# Editing an antibody Fv against a helix-turn-helix protein

The target is a helix-turn-helix protein from Pseudomonadota.

Target sequence: MSNNLQVIFSKRFKEARKAKGFTQEKLGIAIGLDEFVASTRINRYEKGIHQPDFQTLSNIAKVLDIPVAFLFADDELSKKILS

Starting Fv, numbered sequentially along each chain: VH: QVQLVQSGAEVKKPGSSVKVSCKASGYTKTYLTVHWVRQAPGQGLEWIGYINLKTGNTEYNQKFKDKATITADESTNTAYMELSSLRSEDTAVYYCARLSKDLAYWGQGTLVTVSS VL: DIQMTQSPSTLSASVGDRVTITCSASSSVNHLHWYQQKPGKAPKLLIYTNSKLQSGVPARFSGSGSGTEFTLTISSLQPDDFATYYCHQQVDLPATFGQGTKVEVK

A model of the two together, with the target as the first chain:
Amino acid sequence: MSNNLQVIFSKRFKEARKAKGFTQEKLGIAIGLDEFVASTRINRYEKGIHQPDFQTLSNIAKVLDIPVAFLFADDELSKKILS
Amino acid sequence: QVQLVQSGAEVKKPGSSVKVSCKASGYTKTYLTVHWVRQAPGQGLEWIGYINLKTGNTEYNQKFKDKATITADESTNTAYMELSSLRSEDTAVYYCARLSKDLAYWGQGTLVTVSS
Amino acid sequence: DIQMTQSPSTLSASVGDRVTITCSASSSVNHLHWYQQKPGKAPKLLIYTNSKLQSGVPARFSGSGSGTEFTLTISSLQPDDFATYYCHQQVDLPATFGQGTKVEVK
Repeated sequence: MSNNLQVIFSKRFKEARKAKGFTQEKLGIAIGLDEFVASTRINRYEKGIHQPDFQTLSNIAKVLDIPVAFLFADDELSKKILS
Repeated sequence: QVQLVQSGAEVKKPGSSVKVSCKASGYTKTYLTVHWVRQAPGQGLEWIGYINLKTGNTEYNQKFKDKATITADESTNTAYMELSSLRSEDTAVYYCARLSKDLAYWGQGTLVTVSS
Repeated sequence: DIQMTQSPSTLSASVGDRVTITCSASSSVNHLHWYQQKPGKAPKLLIYTNSKLQSGVPARFSGSGSGTEFTLTISSLQPDDFATYYCHQQVDLPATFGQGTKVEVK
């Protein structure tokens, strides 16, 4: 198993985004990014090329209606958080 | 239609500050970013940054990070830009703009003149 | 940062001339916009996304190009077209404009 928090974040972020029916562009706009940069910025987060800062993490969690902890939870912990 | 109405021209002394306002009307329910762009006399256009009026999220051109502070008041649908430590080279027309992929709405511009 | 370089900086032309303005980007851009600006006025969007004509803009204006090289063409210059033209990208922040091309009476 990867111990890389970036790998966990990428998986949980994409999972949560898709579960709420957001495209990368729509999610970026919803968290306050300009429409021109929205999809590229979200894609970079999902690919692990860039990492969101704490303010951006807070905005993501609010828009996706999930605890911030879900984004960094392994499979077992993520089930407990969403249950 | 979205309209952007800016505050009036300002004449300032070096070292002072100025705050320019930009009121958006015709607002839809979608979240809007408001961009700030400057144009020095006889010069081209230079992007300063943007703010999302609802979330307060900002992004800045690194060149202006220590010069400009962009804020918003969601209740009045108004963006503000404050310029600090004014110098003569800050003399310019400052525009606010709504810039989308297929639309552009610009404020009328605010002339800020810095002279001793 | 993506630098946008326009050519020429100034262009003298007569009514009826075909006018061509180029814009070079320092790296690839997938959405390039063209603005017209007259003295004392805010810029006006002419062409969005490389080649798409904004509503209300005369058909004599056209845009072409992709990647790093873009062109604005006025097929038959009219008196209303004497102005300064800017290319613009906002895909990669900071957003950048070309330095402008002034089209003036010959």

All structures and binding outcomes here come from computational prediction, not from measurement.

## The CDR3 loops and heavy CDR2

The first candidate carries heavy S100I, in CDR3, and its predicted affinity is lower than that of the starting design, which remains the template for further edits. Heavy S100 only grazes target E35 and F36. Isoleucine may be too large for this spot, but the candidate cannot be placed reliably on the target, so crowding is only an inference.

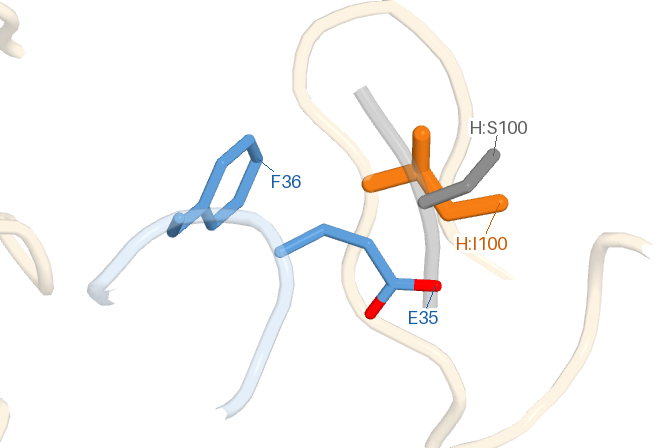
Heavy S100I beside target E35 and F36, with the old side chain in gray, the new one in orange and target residues in blue. These views use one predicted model apiece and draw its polar contacts as dashes; the text counts only contacts that most of the models share.

Heavy Y50W, in CDR2, is predicted to weaken binding. The tyrosine lies against target D34 and hydrogen-bonds to its backbone. Tryptophan is also aromatic, but it is wider and lacks the hydroxyl, so it probably cannot reproduce that bond. No dependable structure emerges to check this.

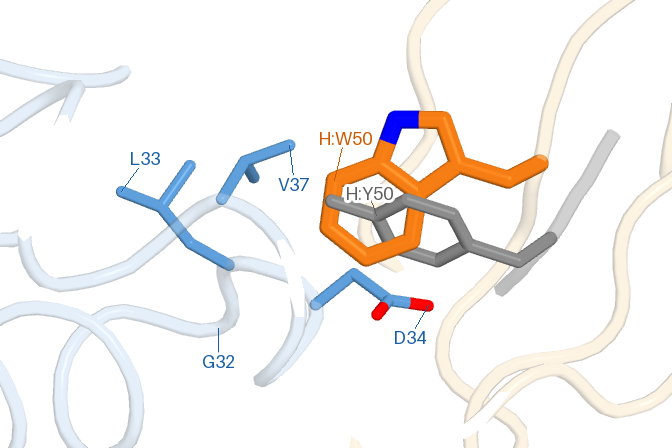
Heavy Y50W with target G32, L33, D34 and V37.

With light Q90N, in CDR3, computed binding goes down. The glutamine does two jobs, hydrogen-bonding to target D34 and resting against target F36. Asparagine offers the same amide on a side chain one carbon shorter and may not reach both, though its placement is uncertain.

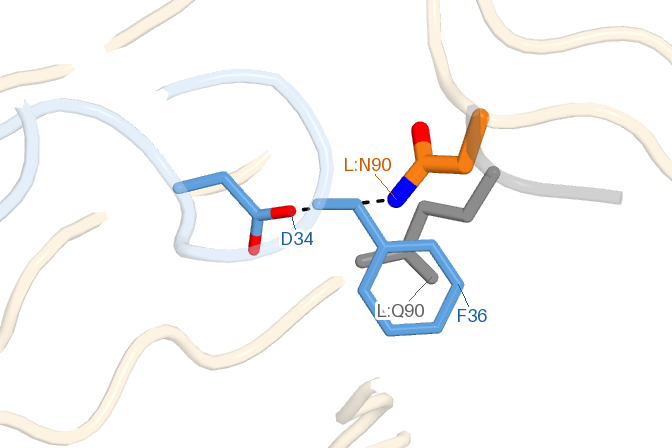
Light Q90N near target D34 and F36.

A candidate pairing heavy N52V in CDR2 with heavy S100Y is inferior by the score. In the template, heavy N52 sits against target G32, while heavy S100 skims target E35 and F36. The pair removes a polar amide at one site and adds a large ring at the other. Either could be responsible, and the modelled complex is too uncertain to separate them.

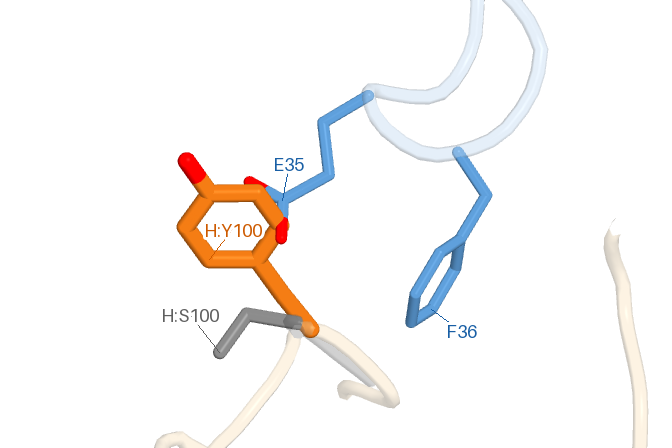
Heavy S100Y, overlaid on the template's pose, beside target E35 and F36.

Heavy K101N, in CDR3, is expected to hurt. The lysine forms a salt bridge with target E25 and leans on target F36, while its backbone hydrogen-bonds to target E35. The new contacts are unresolved. Asparagine could in principle keep the backbone bond, so the likelier cost is the lost positive charge and reach.

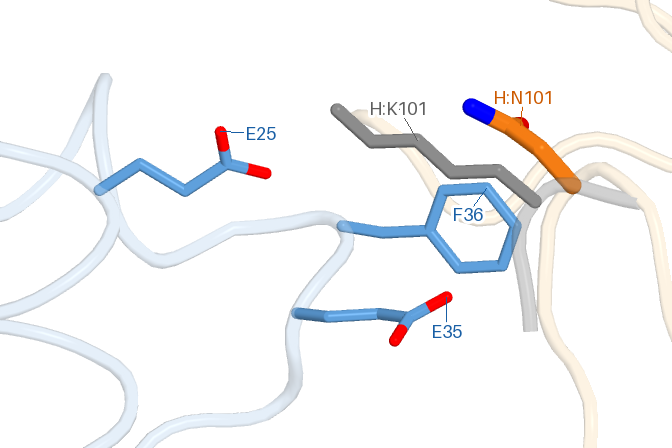
Heavy K101N, overlaid on the template's pose, with target E25, E35 and F36.

Predicted affinity is lower when heavy T55I and heavy N57E enter CDR2 together. Both original residues touch target G32, and heavy N57 hydrogen-bonds to its backbone. Glycine has no side chain, so polar recognition there depends on the main chain. Charged glutamate cannot donate a hydrogen bond as asparagine does, which may matter, but no reliable pose is found and neither edit is tested alone.

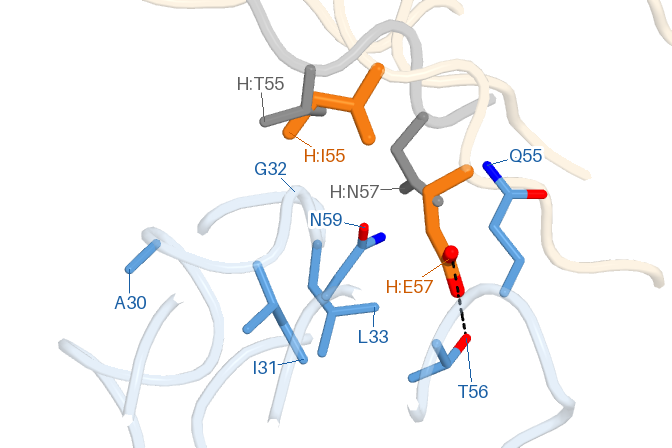
Heavy T55I and N57E near target A30 to L33, Q55, T56 and N59.

Heavy L103G, in CDR3, is predicted to strengthen binding, and this candidate replaces the starting design as the template. Neither leucine nor glycine makes a lasting contact with the target, so the contacts do not explain the gain. Glycine permits backbone angles that leucine disfavors, and it might let the loop carrying heavy K101 settle differently.

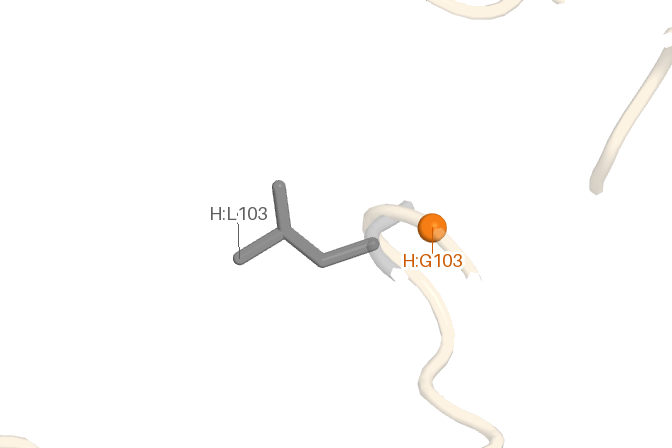
Heavy L103G, with no target residue near enough to be drawn.

## Heavy CDR1 and CDR2

Computed binding goes down sharply with heavy N57S plus heavy E59K, and the template stays as it is. Heavy N57 bonds to the backbone of target G32, and heavy E59 forms a salt bridge with target R41. Serine may be too short for the first role, while lysine would put a positive charge opposite the arginine. Both explanations are inferences, since the candidate has no trustworthy pose.

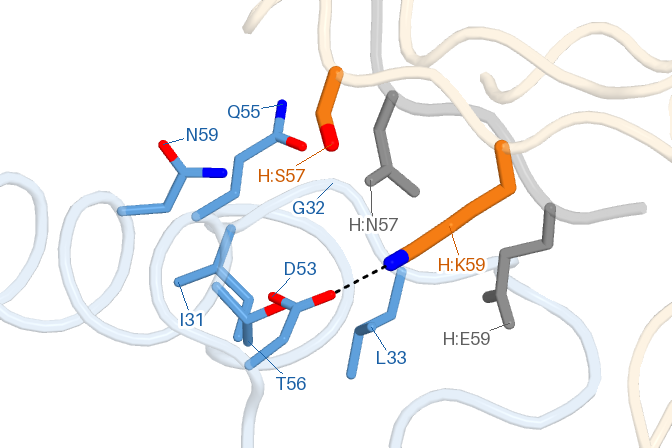
Heavy N57S and E59K with target I31 to L33, D53, Q55, T56 and N59.

Heavy T33P, in CDR1, combined with heavy E59D is far inferior by the score. Heavy T33 touches target D34 and hydrogen-bonds to it, whereas proline has neither a hydroxyl nor a backbone NH to donate. Aspartate at heavy 59 keeps the negative charge but has less reach toward target R41. With no convincing complex, the share of each edit is unknown.

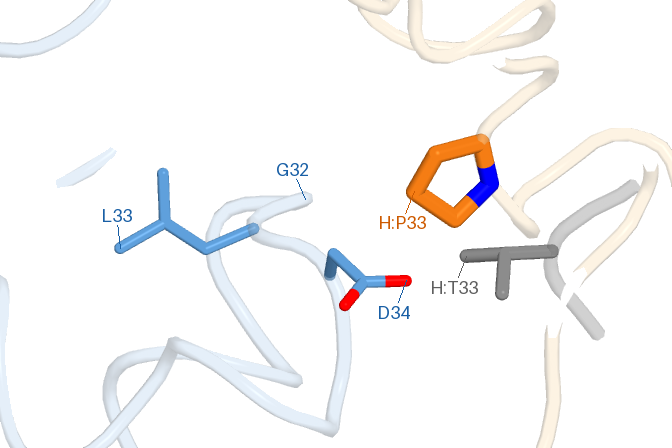
Heavy T33P next to target G32, L33 and D34.

The next candidate combines heavy Y31S in CDR1 with heavy T55V in CDR2, and predicted affinity is higher. Both edits join heavy L103G in the template. Heavy Y31 rests on target I29, a contact the serine gives up for a faint one with target E35. Heavy T55 touches only target G32, while the valine covers target I31 as well. Nearby, heavy N52 gains a hydrogen bond to the backbone of target G32.

Valine has nearly the shape of threonine, with a methyl in place of the hydroxyl, which plausibly suits a nonpolar neighbor such as target I31. Removing the bulky tyrosine may also help, so the credit belongs to the pair.

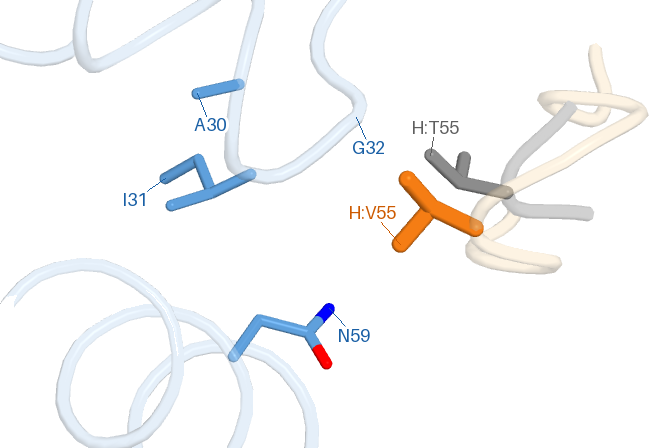
Heavy T55V with target A30, I31, G32 and N59.

## Both chains around target D34, E35 and F36

Heavy D102K in CDR3, together with light H31F in CDR1, is predicted to weaken binding and is not kept. Heavy D102 is at the edge of contact with target E35. A lysine might seem a natural partner for that glutamate, yet it makes no consistent target contact. Light H31 lies against target F36, which the phenylalanine only brushes. Chemical complementarity apparently does little when the side chains are not positioned to use it.

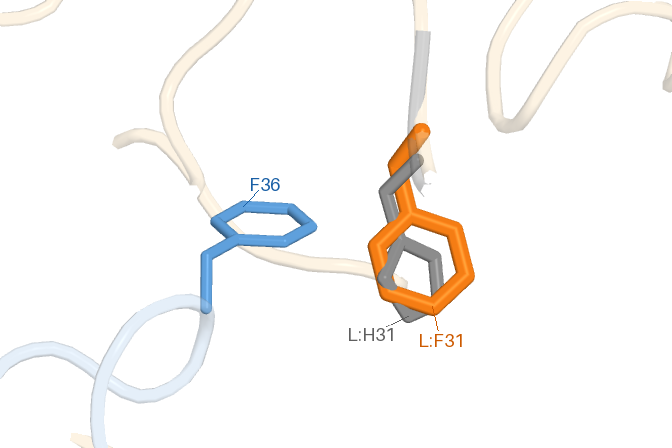
Light H31F beside target F36.

Heavy T33P, now on its own, gives a much lower predicted affinity. Proline still touches target D34, but the hydrogen bond is gone. Heavy Y50 also loses its packing against target L33 and D34, along with its bond to the D34 backbone. The threonine therefore seems both to hold the aspartate and to keep the target loop seated against heavy Y50. This edit could account for the earlier loss alongside heavy E59D, whose own effect remains unknown.

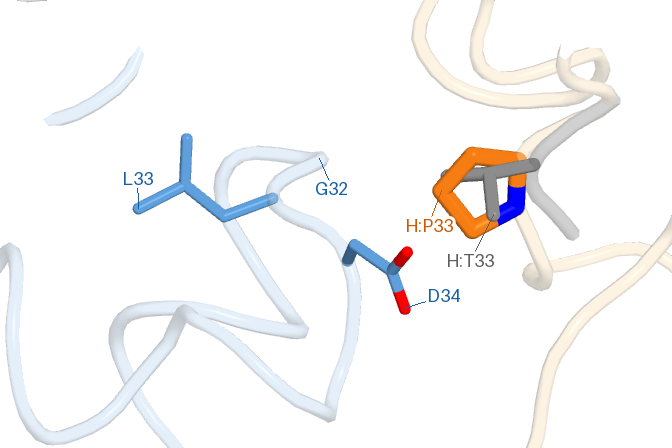
Heavy T33P as a single edit, with target G32, L33 and D34.

Heavy Y50R with light V91M, in CDR3, is expected to hurt badly. The tyrosine's contacts with target L33 and D34 give way to an arginine that just reaches target G32. Light V91 grazes target F36, V37 and T40, whereas the methionine grazes target D34.

The Fv also shifts on the target. Heavy S100 now meets target E35, light H31 meets target V37, and light L45 meets target F36, but heavy T33 and H35 both lose their hydrogen bonds to target D34. The new packing appears to be a poor exchange for the polar grip on that aspartate.

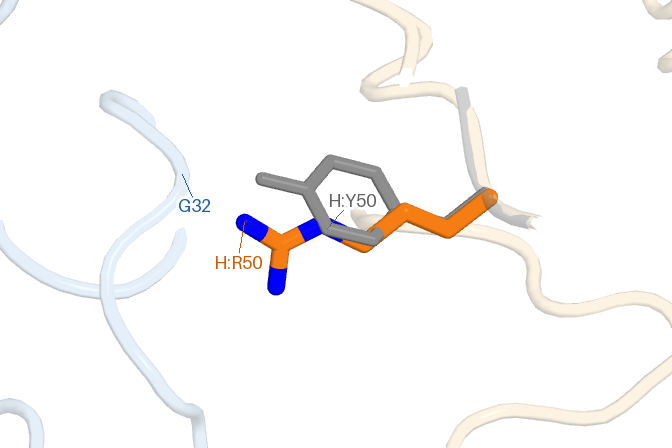
Heavy Y50R near target G32, with the template overlaid on the new pose.

Heavy S100V leaves computed binding essentially unchanged, and the template keeps its serine. Valine packs against target E35, where serine only skims E35 and F36, yet the closer contact brings no evident benefit. Set beside heavy S100I, this suggests room for a compact side chain and little more, although the two edits are made on different templates.

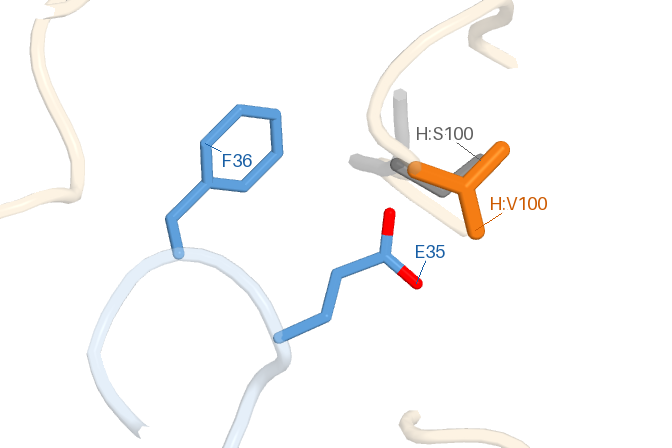
Heavy S100V beside target E35 and F36.

The candidate with heavy N52S and light Q90W is inferior to the template by the score. Serine stays against target G32 but loses the asparagine's bond to its backbone. Tryptophan keeps the glutamine's hydrogen bond to target D34 and contact with F36, and adds packing against D34 and V37. Meanwhile, packing is lost between heavy K101 and target E35, light H31 and target F36, and light L93 and target V37. The large ring may gain its contacts at its neighbors' expense, though the missing bond at heavy 52 could matter as much.

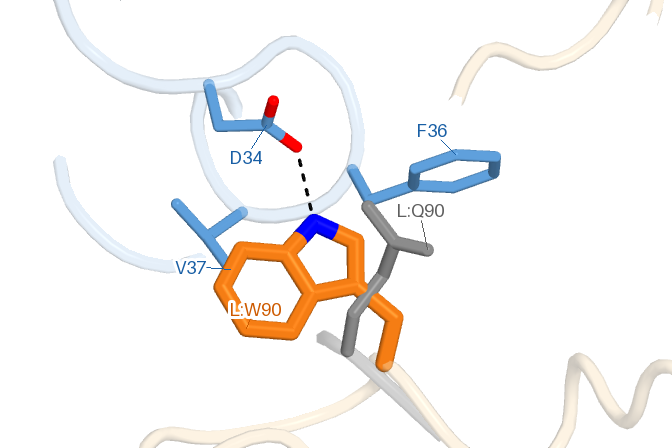
Light Q90W with target D34, F36 and V37.

Predicted affinity is far lower for heavy Y50H combined with light T49I, in CDR2. Histidine is shorter than tyrosine and may fail to reach the backbone of target D34 or to cover target L33. Light T49 has only marginal contact with target F36. No reliable pose separates the edits, but the result agrees with the other candidates that replace heavy Y50.

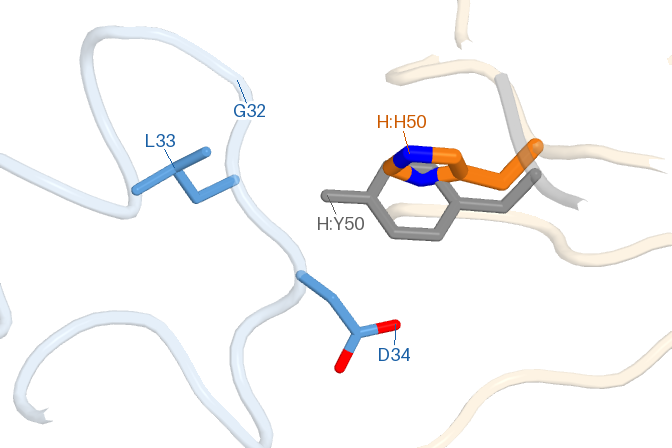
Heavy Y50H near target G32, L33 and D34.

Heavy L99K and heavy S100N, neighbors in CDR3, send computed binding steeply down, and neither is kept. The leucine lightly touches target D34 and F36, and the lysine presses more closely on F36. The asparagine skims target E35 and F36, much as serine does. Heavy N57 gains a hydrogen bond to target Q55, but light H31 and H33 both lose their packing with target F36, as does heavy K101 with target E35. One reading is that a charged side chain intrudes where the light chain cradles the phenyl ring, though the lysine is not tested alone.

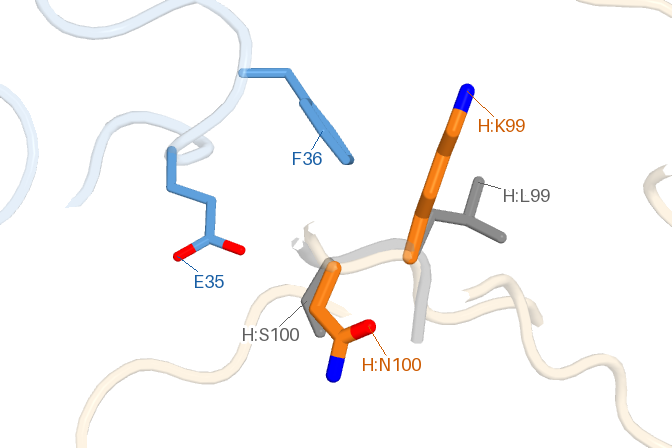
Heavy L99K and S100N with target E35 and F36.

## The whole interface

The best design carries heavy Y31S, T55V and L103G, with the light chain unchanged. It is far superior to the starting design by the score, and its interface is predicted with moderate confidence.

Final sequence: VH: QVQLVQSGAEVKKPGSSVKVSCKASGYTKTSLTVHWVRQAPGQGLEWIGYINLKVGNTEYNQKFKDKATITADESTNTAYMELSSLRSEDTAVYYCARLSKDGAYWGQGTLVTVSS VL: DIQMTQSPSTLSASVGDRVTITCSASSSVNHLHWYQQKPGKAPKLLIYTNSKLQSGVPARFSGSGSGTEFTLTISSLQPDDFATYYCHQQVDLPATFGQGTKVEVK

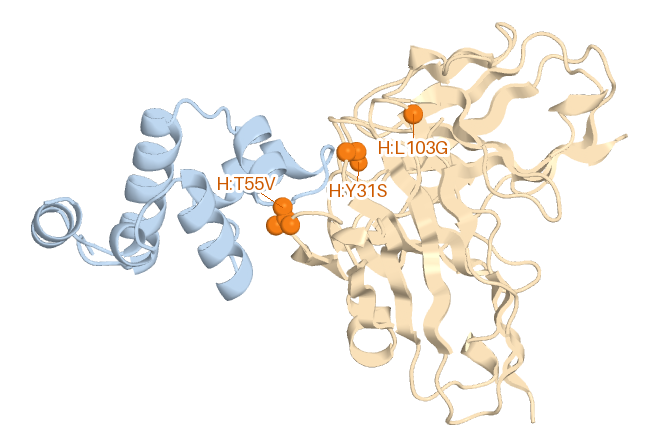
The final complex, with the target in pale blue, the Fv in pale orange and side chains that differ from the start as orange spheres.

The predictions favor a binder that grips the target loop from G32 to F36. At its center, target D34 takes hydrogen bonds from heavy T33, heavy H35 and light Q90, while heavy Y50 supplies a ring for packing and a bond to the backbone. The backbone of target G32 suits the amides of heavy N52 and N57. Target F36 is held by light H31, H33 and Q90 and by heavy K101, and target V37 meets the nonpolar light L93. Opposite charges surround this core: heavy K101 with target E25, heavy E59 with target R41, and light D92 with target R44.

The predicted gains come from outside the core, through glycine at heavy 103 and through a small serine at heavy 31 paired with a compact, nonpolar valine at heavy 55. Heavy 100 tolerates serine or valine. The predictions disfavor proline at heavy 33, replacing heavy Y50, shortening light Q90 or heavy K101, and larger side chains at heavy 100. On the weaker evidence of paired edits, they also disfavor lysine at heavy 59 or 99, and new contacts that come at the cost of those around target D34 and F36.